The target was a bacterial protein annotated as containing a putative restriction endonuclease domain, and the sequence used may represent a single domain of it: MNAPLPPTARMTVQEFLDWSARQPETERYELVDGRVVAMTRDSVKHNRAKSAVYRALYDAIQSAPVPCEVFIDGVGVRVGERTVRIPDVVVHCGAEPDPDALLIDTPVIVVEVVSPSSEREDRETKLVDYFALPSVAHYLIVAGTQGAVVHHRRTGEATIDTRILRDGEIVLDPPGLTVSVEALLGPAAAPGAKEIN

The binder was a nanobody of 120 residues, with this starting sequence: DVQLVESGGGLVQAGGSLRLSCAASGFTVSRHTLYWGRQAPGKGREWVSGIWKGFGLIAYASSVKGRFTISRDNAKNTLYLQMNNLKPEDTALYYCAKRLRDGDKFKFYWGQGTQVTVSS

Predicted structure:
């Protein structure tokens, strides 16, 4: 049996959450300007990159006195009236989320790992979307093929500071984490690192 | 000298309310990340709530979310914790703390604390 096709009609966020909750658990969707968009499977490269980011942030959280939890892929963030994104990695701080919740309400750090199909959207549209949430202090774009992390940091109500980093450490405050650029890029960001000697 | 002086604790019946104050001196509350923590007898120190410097991110522990409210008054240089619908498990010594960066780690200046006792 085939999974049903996503609806073509526009939805509100509440309609989307109700609809998505009725879908098979193997199906994942986003809502983009009211339209349901099915998520495709990751490549090995993309999955490795997400895993490196998750591990780096998990380790940083375990090492710091911060009330935060990191989630990999699958939980959503409402970024607009008709838009729900599922970031590759998200850090939530504060009260433990309801285990049955589909949305994170206090995302502080949002991470997208670049793929060929998403690069422009990651740099332009999602920047606006994620920083519309007051809790979001950091948006990271992990560009493994370029060996770089783009760090957008909220510095005021309407101001964002942007750095392009290839090495060293990133301070993510709030909540008060330090993570290396190398750890965020992970082994998957350097696929030729294995030597045949 | 940096000082943090908590007040407003006391004995209250379950379901009651208290407002804790943390008067700060030697620094400006609006420019620093501040926490409330608590320690019940025989237990470790538990983080309760925080307000981060800059654009004012606020977060709460699960045990208190929806009942407690952190705020600050910049003119009085004071941090507050409004505690509503208090429960016996909220009984603890409550501290405010100033977070500082020490190299790649964080450390804390803690106040002496104010006792909150919630009776059934």
């Amino acid at each position: 049996m085939n999974a049903p096709l996503p609806p073509t009609a526009r939805m509100t966020v509440q309609e989307f959450l109700d609809w998505s909750a009725r879908q098979p658990e193997t199906e994942r969707y986003e809502l983009v300007d009211g339209r349901v968009v099915a998520m495709t499977r990751d490549s090995v490269k993309h999955n490795r990159a997400k895993s490196a980011v998750y591990r780096a942030l998990y380790d940083a959280i375990q090492s710091a006195p911060v009330p935060c939890e990191v989630f990999i892929d699958g939980v959503g963030v409402r970024v607009g009236e008709r838009t729900v994104r599922i970031p590759d990695v998200v850090v939530h701080c504060g009260a433990e989320p309801d285990p049955d919740a589909l949305l994170i309400d206090t995302p502080v750090i949002v991470v997208e790992v670049v793929s060929p199909s998403s690069e422009r959207e990651d740099r332009e549209t999602k920047l606006v979307d994620y920083f519309a949430l007051p809790s979001v202090a950091h948006y990271l774009i992990v560009a493994g093929t370029q060996g770089a992390v783009v760090h957008h940091r909220r510095t005021g109500e309407a101001t964002i500071d942007t750095r392009i980093l290839r090495d060293g450490e990133i301070v993510l405050d709030p909540p008060g984490l330090t993570v290396s650029v190398e750890a965020l890029l992970g082994p998957a960001a350097a696929p030729g690192a294995k030597e045949i000697n | 000298d940096v000082q943090l002086v908590e007040s407003g604790g006391g004995l209250v019946q379950a379901g009651g309310s208290l407002r804790l104050s943390c008067a700060a001196s030697g620094f400006t509350v609006s420019r620093h990340t501040l926490y409330w923590g608590r320690q019940a007898p025989g237990k470790g120190r538990e983080w309760v709530s925080g307000i981060w410097k800059g654009f004012g991110l606020i977060a709460y522990a699960s045990s208190v979310k929806g009942r407690f409210t952190i705020s600050r008054d910049n003119a009085k240089n004071t941090l507050y914790l409004q505690m509503n619908n208090l429960k016996p498990e909220d009984t603890a010594l409550y501290y405010c703390a100033k977070r500082l960066r020490d190299g790649d780690k964080f450390k804390f200046y803690w106040g002496q604390g104010t006792q909150v006792t919630v009776s059934s």

The site on the target combined proline-rich loops, Pro65 to Pro67 and Asp173 to Pro175, with strand residues including Val171 and Gly176 to Thr178, and extended to Ala95, Asp105 and Ser135. Residues are numbered sequentially along each chain, without an antibody numbering scheme. All structures and outcomes described here were computed, and none was tested experimentally.

The first trial changed the binder's tryptophan 52 to methionine in CDR2. The tryptophan lay against target Pro67, Pro174 and Pro175 and hydrogen-bonded to the Pro175 backbone. Predicted affinity fell, and the variant could not be placed reliably. Methionine probably lacked both the flat surface that suits proline rings and the hydrogen-bond donor.

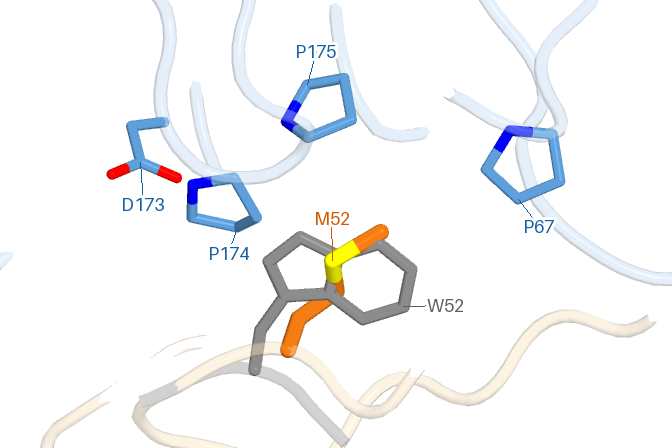
Tryptophan 52 (gray) to methionine (orange), with target Pro67, Asp173, Pro174 and Pro175 in blue. In every panel, a dashed line is a polar contact in that particular model; the text follows the consensus of the predictions, so the two can differ.

The same contacts were at stake in changing tryptophan 52 to tyrosine. This variant scored below the starting design, with an uncertain pose. Although aromatic and able to donate a hydrogen bond, tyrosine may not have matched the indole's breadth or geometry.

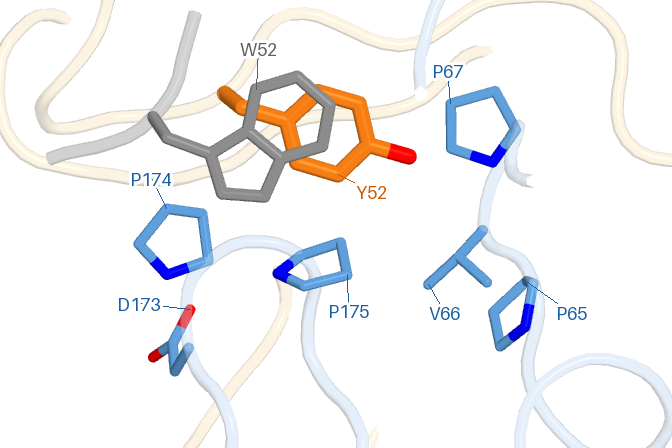
Tryptophan 52 to tyrosine, with target Pro65 to Pro67 and Asp173 to Pro175.

Next came lysine 53 to tyrosine, at a CDR2 residue that only grazed target Asp173. The predicted effect was negative, and no dependable complex emerged. Even a loosely placed positive charge may have been useful near this aspartate.

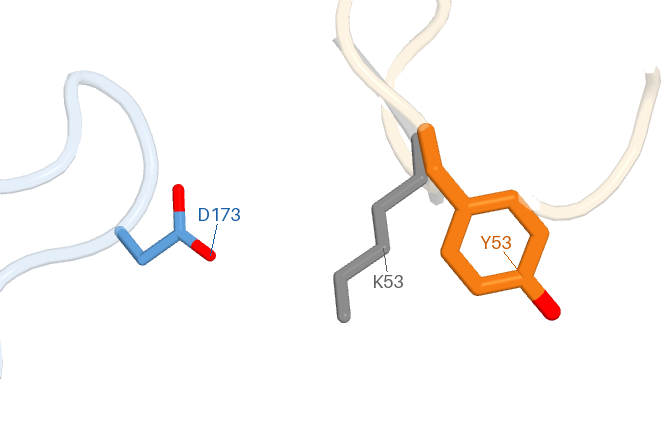
Lysine 53 to tyrosine, with target Asp173.

Phenylalanine 55 to glutamate replaced a CDR2 ring that rested on target Ala137, Arg154 and Pro174. The variant was inferior by the score, and its placement was unresolved. Any attraction to Arg154 apparently failed to repay the loss of nonpolar packing.

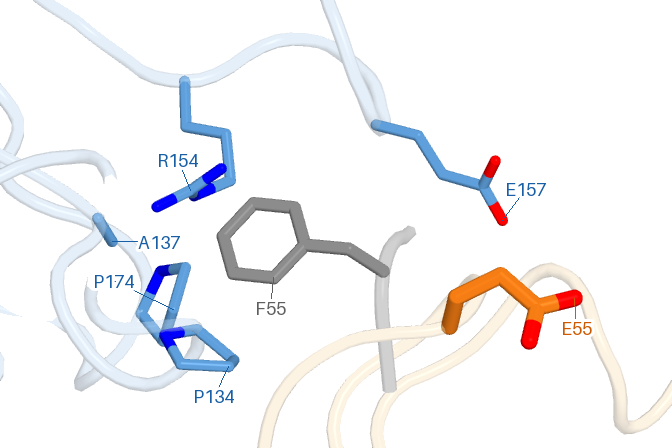
Phenylalanine 55 to glutamate, laid onto the earlier design's pose, with target Ala137, Arg154 and Pro174.

In CDR3, arginine 99 to lysine altered a residue that formed a salt bridge with target Asp173 and a hydrogen bond to the Pro175 backbone. Predicted affinity fell, and the pose became doubtful. Since the charge was preserved, arginine's reach and multiple donors were probably what served both partners.

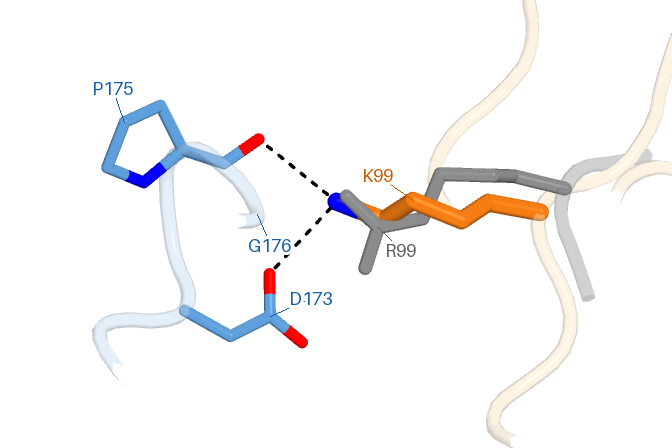
Arginine 99 to lysine, with target Asp173, Pro175 and Gly176.

Arginine 99 to histidine put a ring in place of that same link to Asp173 and Pro175. It scored below the starting design and gave no trustworthy arrangement. Shorter and mostly neutral, histidine presumably could not maintain the bridge.

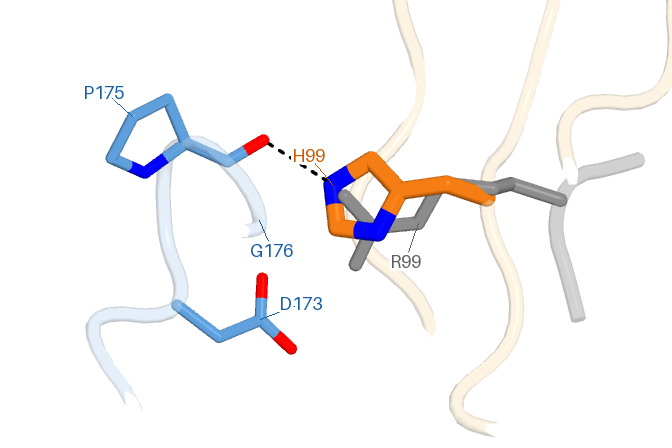
Arginine 99 to histidine, with target Asp173, Pro175 and Gly176.

Lysine 107 to phenylalanine changed a CDR3 residue with no persistent target contact. Predicted affinity rose sharply, and the variant became the best design so far. The phenylalanine had no stable partner on the target either, but binder Asp104 now met target Thr178, and binder Phe106 reached Leu177. The benefit was probably indirect, through the conformation of CDR3.

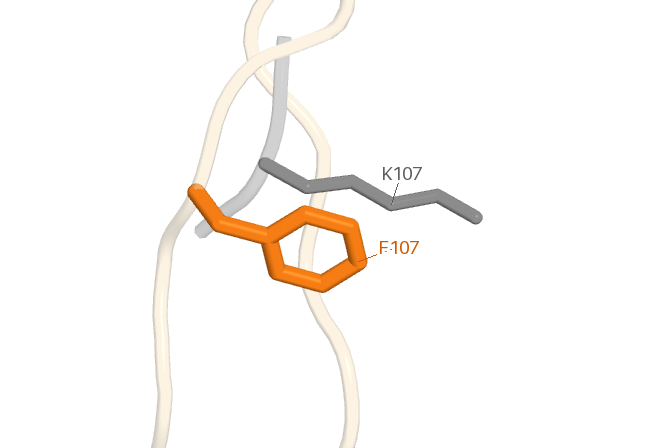
Lysine 107 to phenylalanine, with no target residue near enough to be drawn.

With Phe107 carried forward, the next trial changed arginine 101 to phenylalanine, where CDR3 leaned on target Val171. The predicted effect was strongly negative, leaving the binding mode undefined. A rigid, uncharged ring seemed a poor substitute for the long, charged side chain.

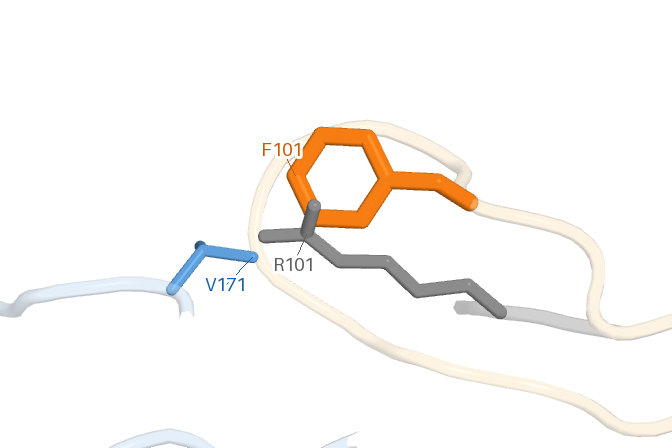
Arginine 101 to phenylalanine, with target Val171.

Alanine 59 to tryptophan enlarged a CDR2 residue that lightly brushed target Cys93 and Gly94. The variant scored far below the best design so far and could not be positioned with confidence. There was probably too little room for an indole so near the target backbone.

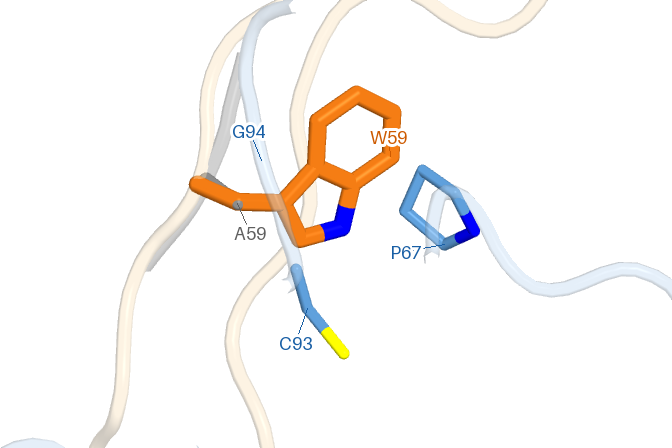
Alanine 59 to tryptophan, with target Pro67, Cys93 and Gly94.

Phenylalanine 106 to methionine replaced the CDR3 ring that by then covered target Val171, Gly176 and Leu177. Predicted affinity fell steeply, and no reliable pose remained. The surface around a glycine may suit a flat ring better than a flexible chain.

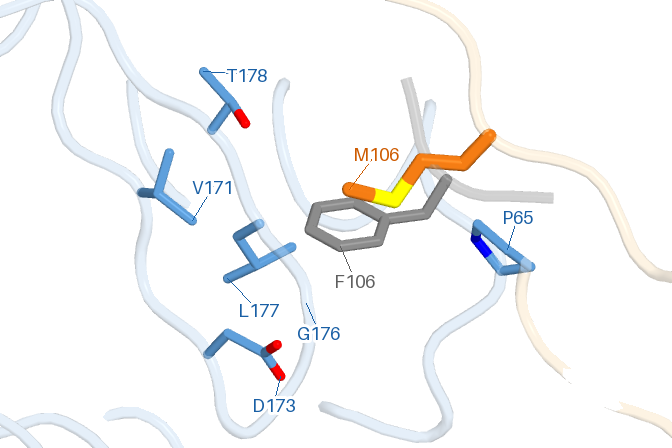
Phenylalanine 106 to methionine, laid onto the earlier design's pose, with target Pro65, Val171, Gly176 and Leu177.

Arginine 101 to methionine returned to the binder residue lying against target Val171. This variant was far inferior by the score. Methionine still touched Val171, so the contacts did not explain the loss. Both replacements at this position removed a positive charge, which may have mattered to the loop or its surroundings.

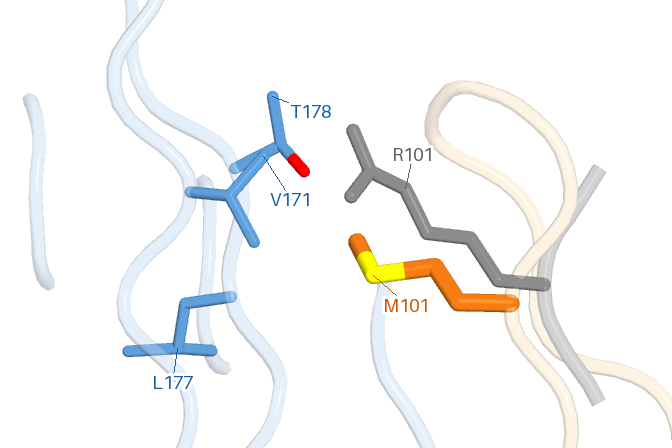
Arginine 101 to methionine, with target Val171, Leu177 and Thr178.

Aspartate 104 to glycine removed a CDR3 side chain that sat against target Thr178. The predicted effect was positive, and the edit was kept alongside Phe107. The glycine backbone hydrogen-bonded to Thr178, while binder Lys65 regained a salt bridge to target Asp105 seen in the starting design. Glycine's flexibility may have let the loop approach the strand more favorably.

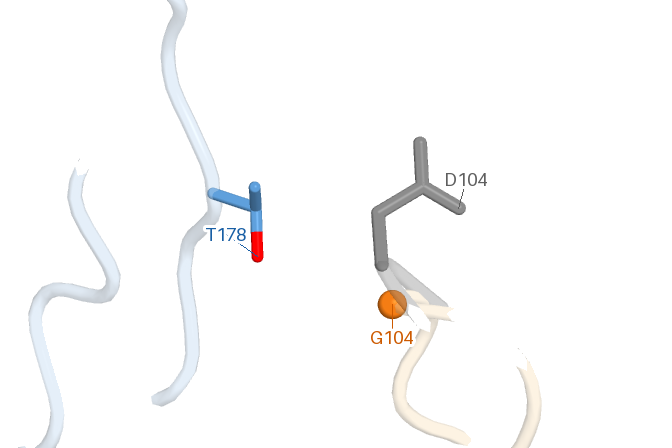
Aspartate 104 to glycine, with target Thr178.

Further along CDR3, phenylalanine 108 to proline altered the residue resting on target Pro65. Predicted affinity fell markedly. The new proline made no lasting target contact, and binder Tyr35 lost its hydrogen bond to the Pro65 backbone. Proline's short reach and constrained backbone probably disturbed this part of the interface.

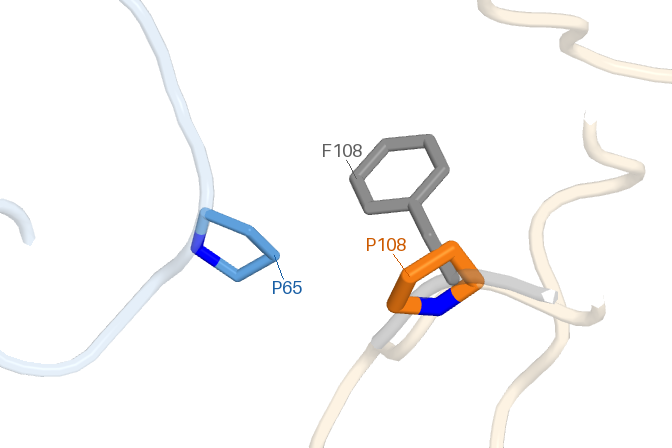
Phenylalanine 108 to proline, with target Pro65.

Leucine 57 to isoleucine reshaped a CDR2 side chain in contact with target Val108, Ser135 and Pro174. The result scored far below the best design so far, without a well-defined complex. As the two residues are isomers, the cause was probably shape, with branching next to the backbone fitting poorly here.

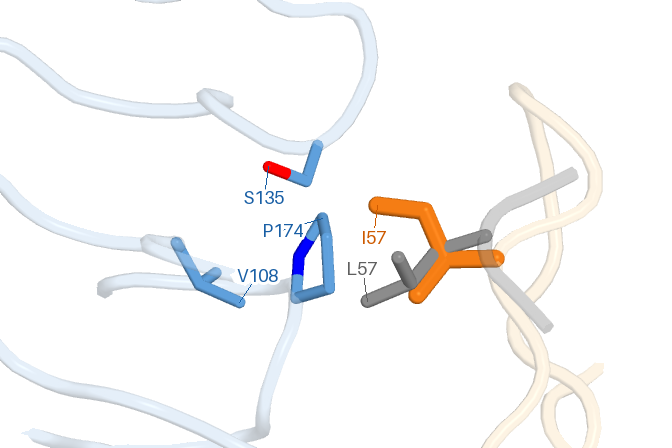
Leucine 57 to isoleucine, with target Val108, Ser135 and Pro174.

Phenylalanine 107 to leucine revisited the CDR3 position that lacked a consistent target partner. The predicted effect was negative, so phenylalanine stayed. Leucine also formed no steady contact, leaving the difference unexplained by the interface, although an aromatic ring may have supported the loop better.

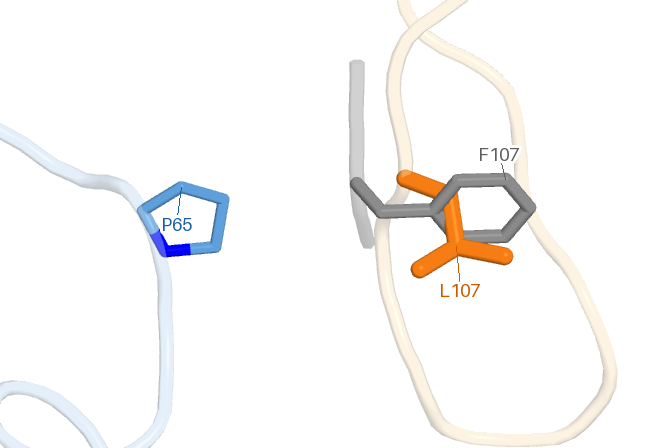
Phenylalanine 107 to leucine, with target Pro65.

Phenylalanine 108 to leucine exchanged the ring on target Pro65 for an aliphatic group. The variant scored above the best design so far and replaced it. Leucine preserved the Pro65 contact, suggesting that a somewhat smaller hydrophobic side chain fitted more comfortably, provided it still reached the target.

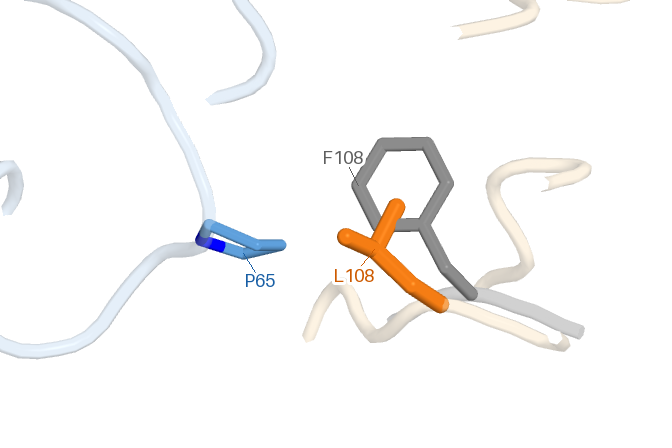
Phenylalanine 108 to leucine, with target Pro65.

Leucine 108 to glutamate then introduced a charge at that contact with target Pro65. Predicted affinity fell greatly, and the binder's placement became uncertain. A carboxylate was probably costly to bury against the nonpolar proline ring.

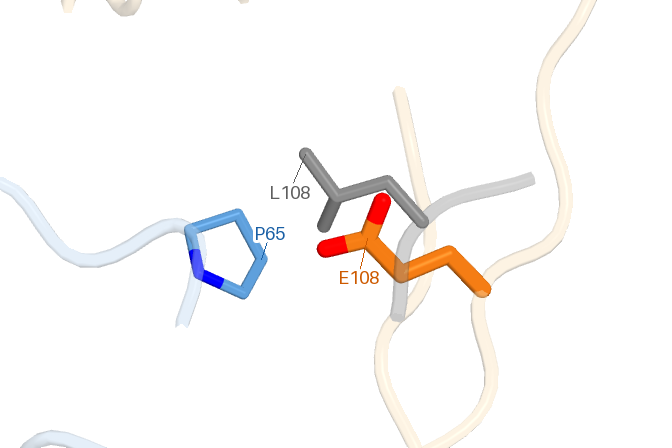
Leucine 108 to glutamate, with target Pro65.

The best design overall combined lysine 107 to phenylalanine, aspartate 104 to glycine and phenylalanine 108 to leucine, all in CDR3. It scored far above the starting design and had a confidently predicted interface. Its sequence was: DVQLVESGGGLVQAGGSLRLSCAASGFTVSRHTLYWGRQAPGKGREWVSGIWKGFGLIAYASSVKGRFTISRDNAKNTLYLQMNNLKPEDTALYYCAKRLRDGGKFFLYWGQGTQVTVSS

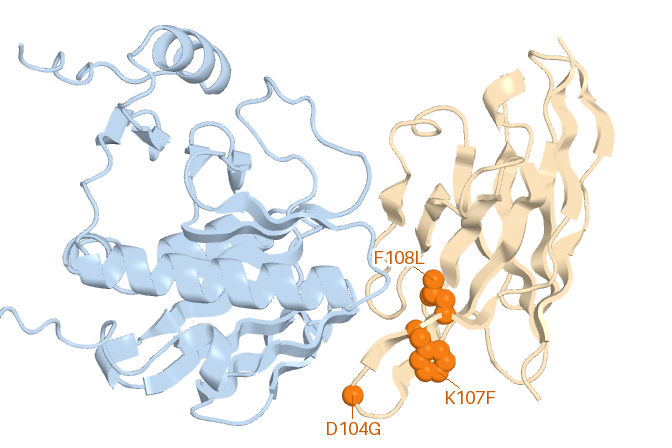
The final complex, with the target in pale blue, the binder in pale orange and side chains that differ from the start as orange spheres.

Taken together, the predictions favored a binder that covered the target's prolines with closely fitted nonpolar side chains and offered positive charge to its Asp173. In CDR2, this meant the indole of Trp52, the ring of Phe55, the particular shape of Leu57 and a small residue at position 59. Binder Lys53 and Arg99 both paired with Asp173 in the final model, and the arginine also held the Pro175 backbone. Binder Tyr35, Trp47, Tyr60, Ser62 and Lys65 added further contacts, but were never varied.

In the rest of CDR3, the predictions favored arginine at 101, glycine at 104 for a backbone hydrogen bond to target Thr178, phenylalanine at 106 over target Gly176 and Leu177, and leucine at 108 against target Pro65. Phenylalanine was preferred at 107, probably as support for the loop. They disfavored acidic residues at the nonpolar contacts of positions 55 and 108, bulk at 59 and proline at 108, as well as seemingly conservative substitutions at 52, 57, 99 and 106, where exact geometry appeared to matter as much as chemical class.